# Nanobody edits against a CheY-like chemotaxis protein

The target is a CheY-like chemotaxis protein from Verrucomicrobiaceae.

Target sequence, possibly one domain of the protein: MSDTPISAPSAHGGPLKVLVVDDGRSSADVLGLFFELEGHQVTVVYDGSSALEKVREVPPDLIVMDLNMPGLSGYETAGMIREMEGGGGIHLYALSGGLADVEGVKAREAGFDGFLPKPVVPDDLRALLAGLPV

Starting nanobody, numbered sequentially rather than by an antibody scheme: EVQLVESGGGLVQPGGSLRLSCTASGMIFDLNAMGWYRQAPGNQRELAATILGDTMTAYADSVKGRFTISRDKNTVYLQMNSLKPEDTAVYYCHLAQRYRGAPVLNYWGQGTQVTVSS

The predicted pose of the binder on its target:
């Protein structure tokens, strides 16, 4: 493990496996670096198909996924994840650039547990992590 | 190969200000974070402030509203205002970066002493 200062264990009792999904490569990569510096194991992918492949390979504890992606949308990808064996146990949060009321309803119907407004800020991410069930 | 050169520490009175700077040289990847961790005697090294890429900033709760981190390419600045005796520590410049698919690499400066005392 790197020589990064040790943070307190999460509400989950240790490092999480985090999957970041966003077709904006720069924003996805920065978000991934944030989670890694917070002490988590992070995979970053840039489309819904790659996300599905990673979930099948190693199911994550947490997915943070952009709703609006070309090809498979975040809504479609979330629905497919929830249909996978064990997919109901994955914490799934949407990244939203639009109106929270409209996108929030659609996100919940697609199987998301919550959402984060863009631009994503560290306080919102830390609050998300602190609120995850054990 | 990666080198971090820090400056700007010193002795100040409570309520005073200091500005730290750190310049990274060598092989610096586009995806990186730069900032400062601090270590008071007898304590573990802890995050003070970091900037990820150009825009995402993170601060320890104890410094929010008093410290401001900013960056110009490979040089990062920490403006420290309203300094308290509790801020006394060695401040280490930190760079975290990764090349695609590789583990994050961490680099540390030699540290600069900040002392807040009457």
């Amino acid at each position: 493990m790197s020589d990064t200062p040790i943070s307190a264990p999460s509400a989950h009792g240790g490092p999480l496996k985090v999957l970041v999904v966003d077709d904006g490569r720069s924003s996805a990569d920065v978000l991934g670096l944030f989670f890694e510096l917070e002490g988590h194991q992070v995979t970053v992918v840039y489309d819904g198909s790659s996300a599905l492949e990673k979930v099948r390979e190693v199911p994550p504890d947490l997915i943070v996924m952009d709703l609006n992606m070309p090809g498979l949308s975040g809504y479609e990808t979330a629905g497919m994840i929830r249909e996978m064996e064990g997919g109901g146990g994955i914490h799934l949060y949407a990244l939203s650039g639009g109106l929270a009321d409209v996108e929030g309803v659609k996100a919940r119907e697609a199987g998301f547990d919550g959402f984060l407004p863009k631009p994503v800020v560290p306080d919102d991410l830390r609050a998300l992590l602190a609120g995850l069930p054990v | 190969e990666v080198q971090l050169v820090e400056s700007g520490g010193g002795l100040v009175q409570p309520g005073g200000s200091l500005r730290l700077s750190c310049t990274a040289s060598g092989m610096i990847f586009d995806l990186n974070a730069m900032g400062w961790y601090r270590q008071a005697p007898g304590n573990q090294r802890e995050l003070a402030a970091t900037i990820l890429g150009d825009t995402m900033t993170a601060y320890a709760d104890s410094v929010k509203g008093r410290f401001t981190i900013s960056r110009d390419k490979n040089t990062v600045y920490l403006q420290m205002n309203s300094l308290k005796p509790e801020d006394t520590a060695v401040y280490y410049c930190h760079l975290a970066q990764r090349y695609r698919g590789a583990p994050v690499l961490n680099y540390w400066g030699q540290g600069t002493q900040v002392t807040v005392s009457s």

Every structure and binding effect described here is predicted by computation, not measured.

## Round 1: Ala33→Trp

Ala33→Trp, in the binder's CDR1, is predicted to diminish binding sharply. The alanine only grazes target Leu33 and Leu37, and the tryptophan variant has no reliable placement on the target. A light contact with leucines can suggest room for a larger hydrophobic group, but an indole is probably much more than this space can hold. The starting sequence remains the working design.

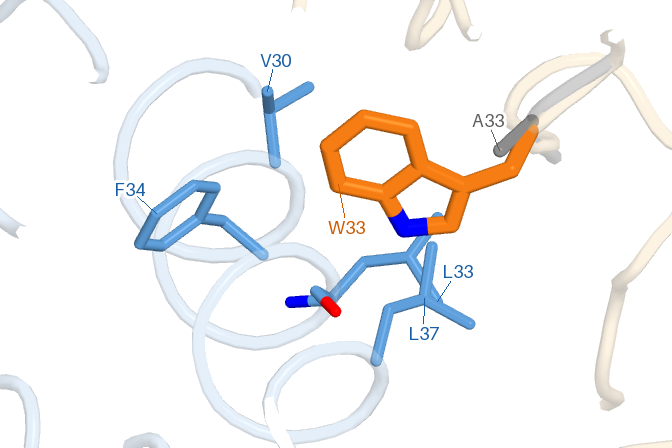
Ala33→Trp is laid onto the earlier design's pose, with the old side chain in gray, the new one in orange and target Val30, Leu33, Phe34 and Leu37 in blue. These views use one predicted model apiece and draw its polar contacts as dashes; only those that persist from model to model count as bonds in the text.

## Round 2: Arg98→Phe

With Arg98→Phe in CDR3, computed binding goes down. In the working design, this arginine forms a salt bridge with target Glu36. Phenylalanine keeps a large side chain but offers the carboxylate neither a positive charge nor a hydrogen bond, which may be why the variant's bound position becomes uncertain. The binder keeps Arg98.

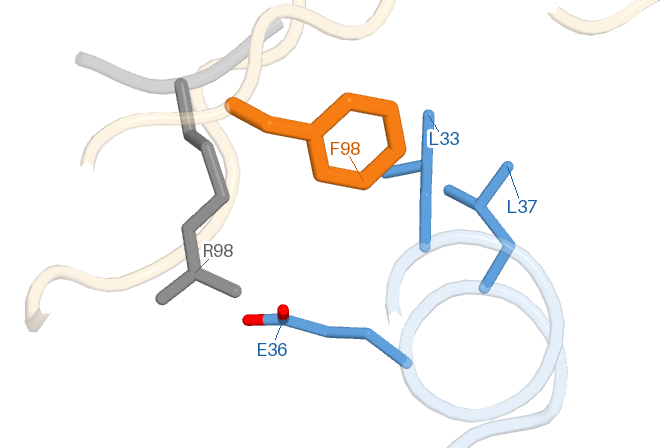
Arg98→Phe is superimposed on the earlier pose beside target Leu33, Glu36 and Leu37.

## Round 3: Arg98→His

Arg98→His scores below the working design. Histidine can form hydrogen bonds, but it is shorter than arginine and mostly uncharged at neutral pH, so it is unlikely to reproduce the salt bridge to target Glu36. No dependable complex emerges to show what it does instead. Together with round 2, this suggests that arginine's reach, flexibility or charge suits the site better than a ring. The edit is dropped.

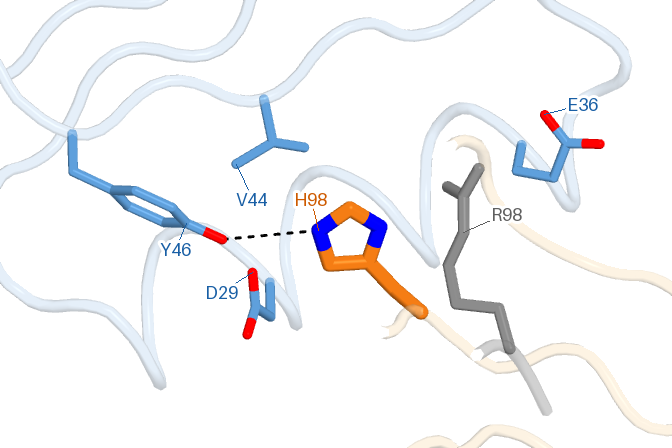
Arg98→His is shown with target Asp29, Glu36, Val44 and Tyr46.

## Round 4: Asn32→Met

The CDR1 edit Asn32→Met is expected to hurt binding. The asparagine has only a marginal contact with target Leu33, and the methionine variant cannot be placed with confidence. So small a contact does not explain the loss. One possibility is that the polar amide helps shape the loop in a way a hydrophobic chain cannot. The working design is unchanged.

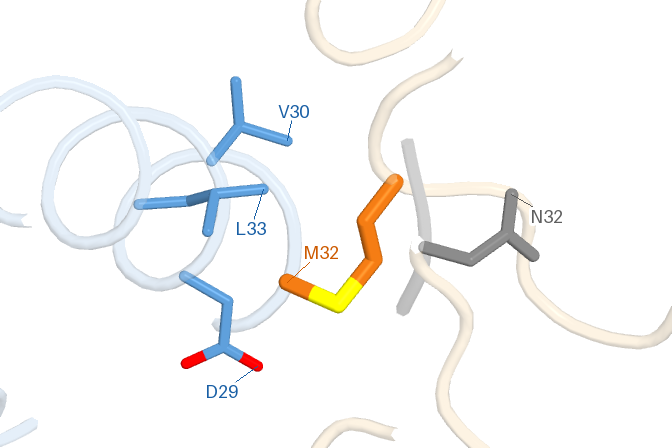
Asn32→Met appears alongside target Asp29, Val30 and Leu33.

## Round 5: Leu31→Asn and Ala96→Leu

Made together, Leu31→Asn in CDR1 and Ala96→Leu in CDR3 are predicted to boost binding. Binder Leu31 lies against target Asp29, Val30 and Leu33. The asparagine that replaces it rests on target Ser26 and Asp29 and hydrogen-bonds to Ser26, matching a polar side chain to a polar stretch of helix.

At binder position 96, alanine contacts target Leu37, while the longer leucine reaches both Leu33 and Leu37. Binder Thr50 also comes to rest against target Leu37. The gain could come from the polar match, the fuller hydrophobic packing or both, since neither edit is tested alone. Both enter the working design.

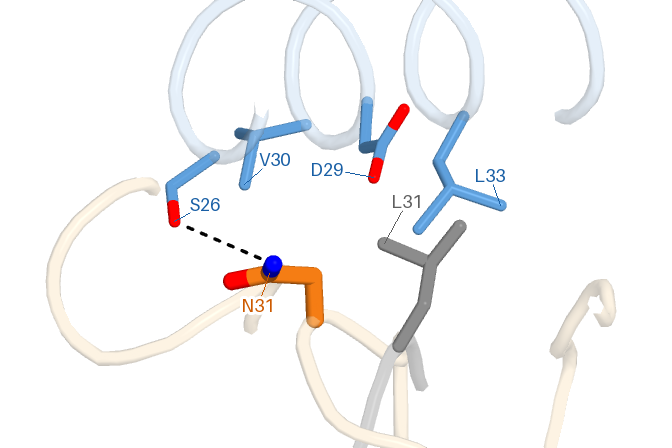
Leu31→Asn is drawn with target Ser26, Asp29, Val30 and Leu33.

## Round 6: Met56→Phe

Met56→Phe, in CDR2, scores below the new working design. The methionine sits on a hydrophobic patch formed by target Val30, Phe34 and Pro122, whereas the variant has no well-defined binding mode. Phenylalanine is also hydrophobic, so shape is the likelier problem: a flexible chain can bend to follow a surface that a rigid ring may fit poorly. The methionine stays.

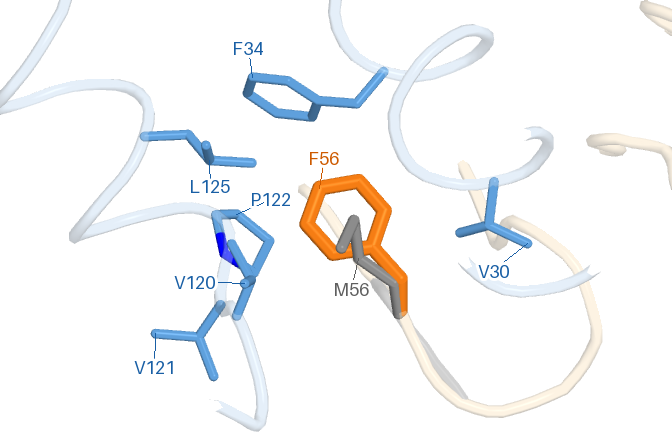
Met56→Phe is overlaid on the earlier pose among target residues including Val30, Phe34 and Pro122.

## Round 7: Asn31→Asp

Computed binding falls with Asn31→Asp in CDR1. The asparagine hydrogen-bonds to target Ser26 and lies against target Asp29. Aspartate has nearly the same shape, but it loses the amide's hydrogen-bond donor and would bring a negative charge next to that target carboxylate. Repulsion is a plausible cause, although the variant's pose is too uncertain to confirm it. The binder retains Asn31.

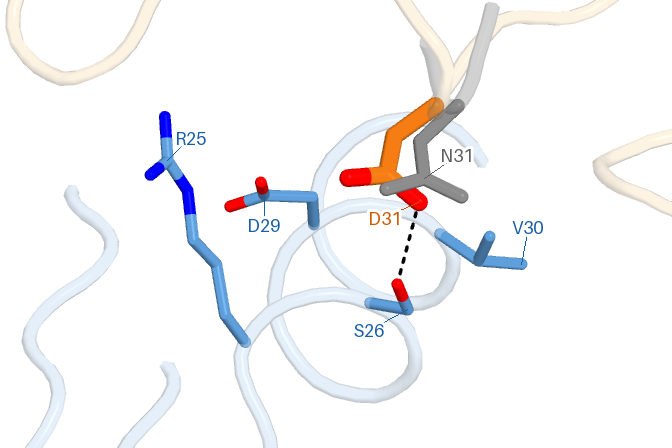
Asn31→Asp is shown near target Arg25, Ser26, Asp29 and Val30.

## Round 8: Leu52→Val

The CDR2 edit Leu52→Val is expected to hurt binding badly. In the working design, the leucine packs against target Leu33, Phe34 and Leu37, the hydrophobic face of a helix. With valine, no convincing complex is predicted. Valine is a carbon shorter and branches closer to the backbone, so it probably cannot span the same surface despite its similar chemistry. The leucine is kept.

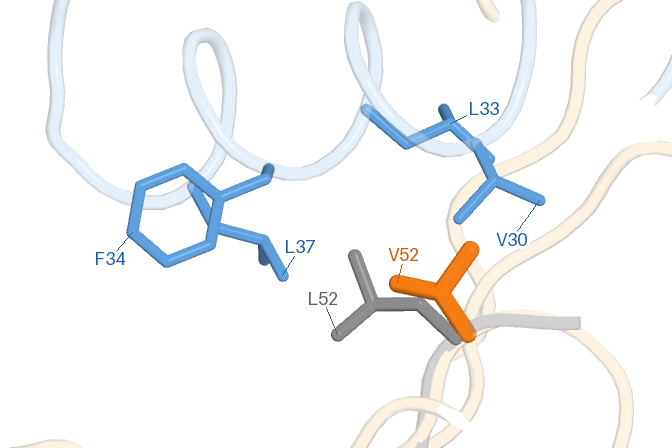
Leu52→Val is laid onto the earlier pose next to target Val30, Leu33, Phe34 and Leu37.

## Round 9: Asn32→Leu

Asn32→Leu, in CDR1, scores far below the working design. The asparagine still only brushes target Leu33, and the leucine variant lacks a trustworthy pose, so the contacts again leave the result unexplained. Both hydrophobic replacements lose ground here, which is consistent with a structural role for the small polar residue within the loop. The edit is not carried forward.

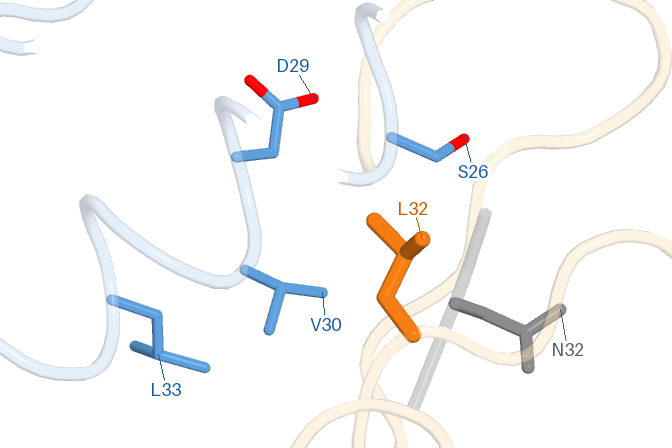
Asn32→Leu is pictured with target Ser26, Asp29, Val30 and Leu33.

## Round 10: Gly53→Ser

Gly53→Ser in CDR2 sends computed binding steeply down. The glycine makes glancing contact with target Val30, and with serine the binder's placement becomes unreliable. There may be no room for even a small side chain, or the loop may need a backbone conformation that glycine adopts more easily than other residues. The contacts do not distinguish these possibilities. The glycine remains.

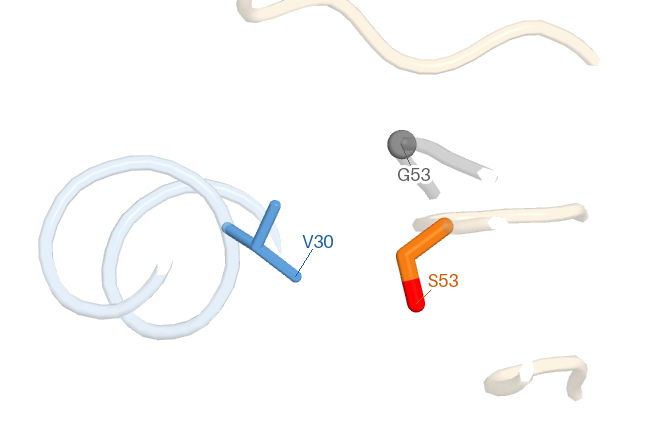
Gly53→Ser is superimposed on the earlier pose beside target Val30.

## Round 11: Val104→Tyr

Val104→Tyr, in CDR3, is expected to help binding. Valine contacts target Glu36, and tyrosine keeps that contact while extending to target Leu33. The broad ring probably helps by covering more of the helix surface.

Other contacts shift as well. Binder Asn31 gains a hydrogen bond to target Asp29, binder Thr50 loses its packing against target Leu37, and binder Arg98 loses its salt bridge with target Glu36. That bridge therefore seems dispensable in this setting, and it may not be the whole explanation for rounds 2 and 3. Tyr104 joins the working design.

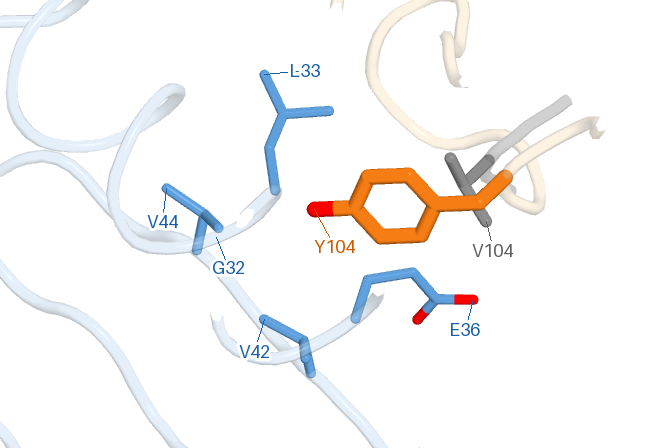
Val104→Tyr is shown with target Gly32, Leu33, Glu36, Val42 and Val44.

## Round 12: His94→Val and Arg100→Tyr

The CDR3 pair His94→Val and Arg100→Tyr is predicted to diminish binding greatly. Binder His94 has only a faint contact with target Leu37. Binder Arg100 leans on target Tyr46 and sits close to the like charge of target Arg25. Tyrosine would remove that charge conflict, yet the double variant has no clear bound arrangement. The contacts do not account for the loss, and it cannot be assigned to either edit. Neither is adopted.

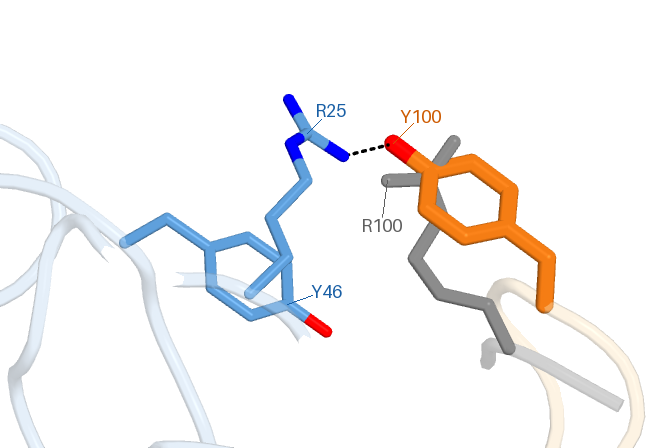
Arg100→Tyr appears with target Arg25 and Tyr46.

## Round 13: Ala58→Tyr

Computed binding goes up with Ala58→Tyr in CDR2. Alanine reaches only target Pro122. Tyrosine holds that contact, adds packing against target Phe34, Glu38 and Arg126, and hydrogen-bonds to Glu38. The site appears to offer open space with both hydrophobic and charged walls, which suits an aromatic ring tipped with a hydroxyl. The working design takes on Tyr58.

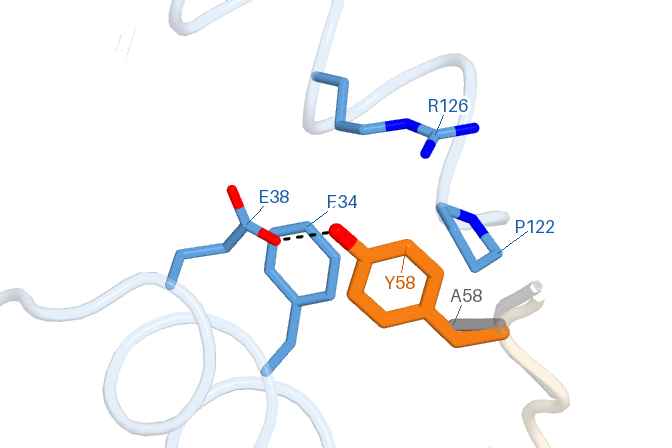
Ala58→Tyr is drawn among target Phe34, Glu38, Pro122 and Arg126.

## Round 14: Arg100→Asn

Arg100→Asn in CDR3 leaves predicted binding about the same. The edit removes the positive charge near target Arg25, but it also gives up the packing on target Tyr46, and the asparagine finds no lasting contact with the target. Elsewhere, binder Asn31 loses its hydrogen bond to target Ser26. Relief from repulsion may roughly offset the lost contacts, or the position may simply contribute little. The working design keeps Arg100.

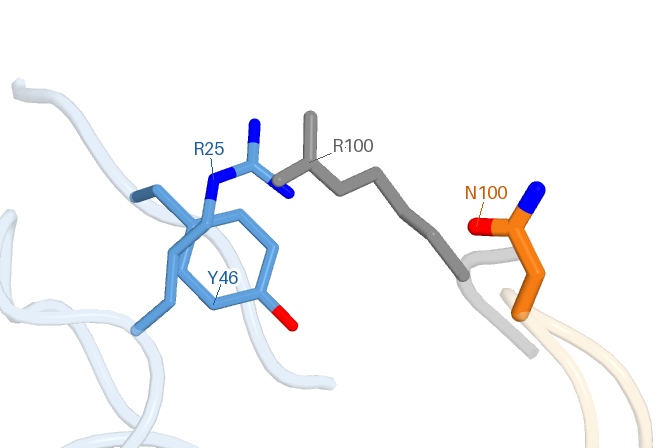
Arg100→Asn is shown beside target Arg25 and Tyr46.

## Round 15: Arg98→Leu and Asn106→Val

Combining Arg98→Leu and Asn106→Val in CDR3 gives a variant that scores far below the working design. By this stage, binder Arg98 only skims target Val44 and Tyr46, and binder Asn106 has no consistent target contact. The variant cannot be positioned reliably, and such sparse contacts do not explain why. Replacing polar residues with hydrophobic ones might disturb the loop, but either edit could be responsible. Both are discarded.

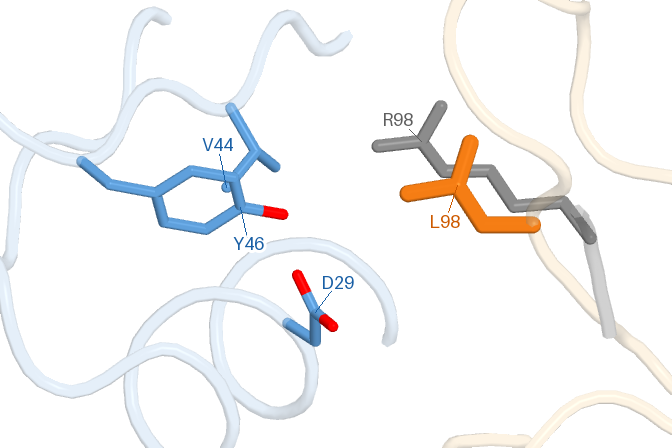
Arg98→Leu is pictured with target Asp29, Val44 and Tyr46.

## The design with Leu31→Asn, Ala58→Tyr, Ala96→Leu and Val104→Tyr

The best design overall is the working design reached in round 13. It scores far above the starting nanobody, and its interface is predicted with confidence.

Final sequence: EVQLVESGGGLVQPGGSLRLSCTASGMIFDNNAMGWYRQAPGNQRELAATILGDTMTYYADSVKGRFTISRDKNTVYLQMNSLKPEDTAVYYCHLLQRYRGAPYLNYWGQGTQVTVSS

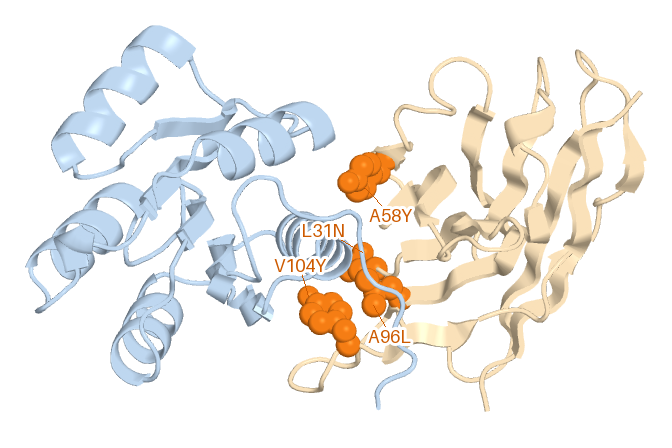
The whole final complex shows the target in pale blue and the binder in pale orange, with side chains that differ from the start as orange spheres.

## What this target wants from a binder

The predictions favor close hydrophobic coverage of target Val30, Leu33, Phe34 and Leu37, extending to Pro122. On the binder, Leu52 and the flexible Met56 supply much of it, joined by the small Ala33 and by Leu96. Tyrosine is favored at binder positions 58 and 104, where hydrophobic surface meets charged residues. Tyr58 spans target Phe34, Pro122 and Arg126 and hydrogen-bonds to Glu38, while Tyr104 covers target Leu33 and Glu36.

Around this core, the favored design makes polar contacts. A neutral amide at binder position 31 hydrogen-bonds to target Ser26 and Asp29, although its gain over leucine is not separated from that of Ala96→Leu. Binder framework residue Lys64, which is never edited, forms a salt bridge with target Asp123 while lying near the like charge of target Arg126. Binder position 100 does about equally well with arginine or asparagine.

The predictions disfavor a bulky tryptophan at binder position 33, a shorter valine at 52, a rigid phenylalanine at 56 and an acidic residue at 31. They also favor keeping binder Asn32, Gly53 and Arg98. These residues have little contact with the target, yet every tested variant that replaces one has lower computed binding, so a light contact does not mean a position is free to change.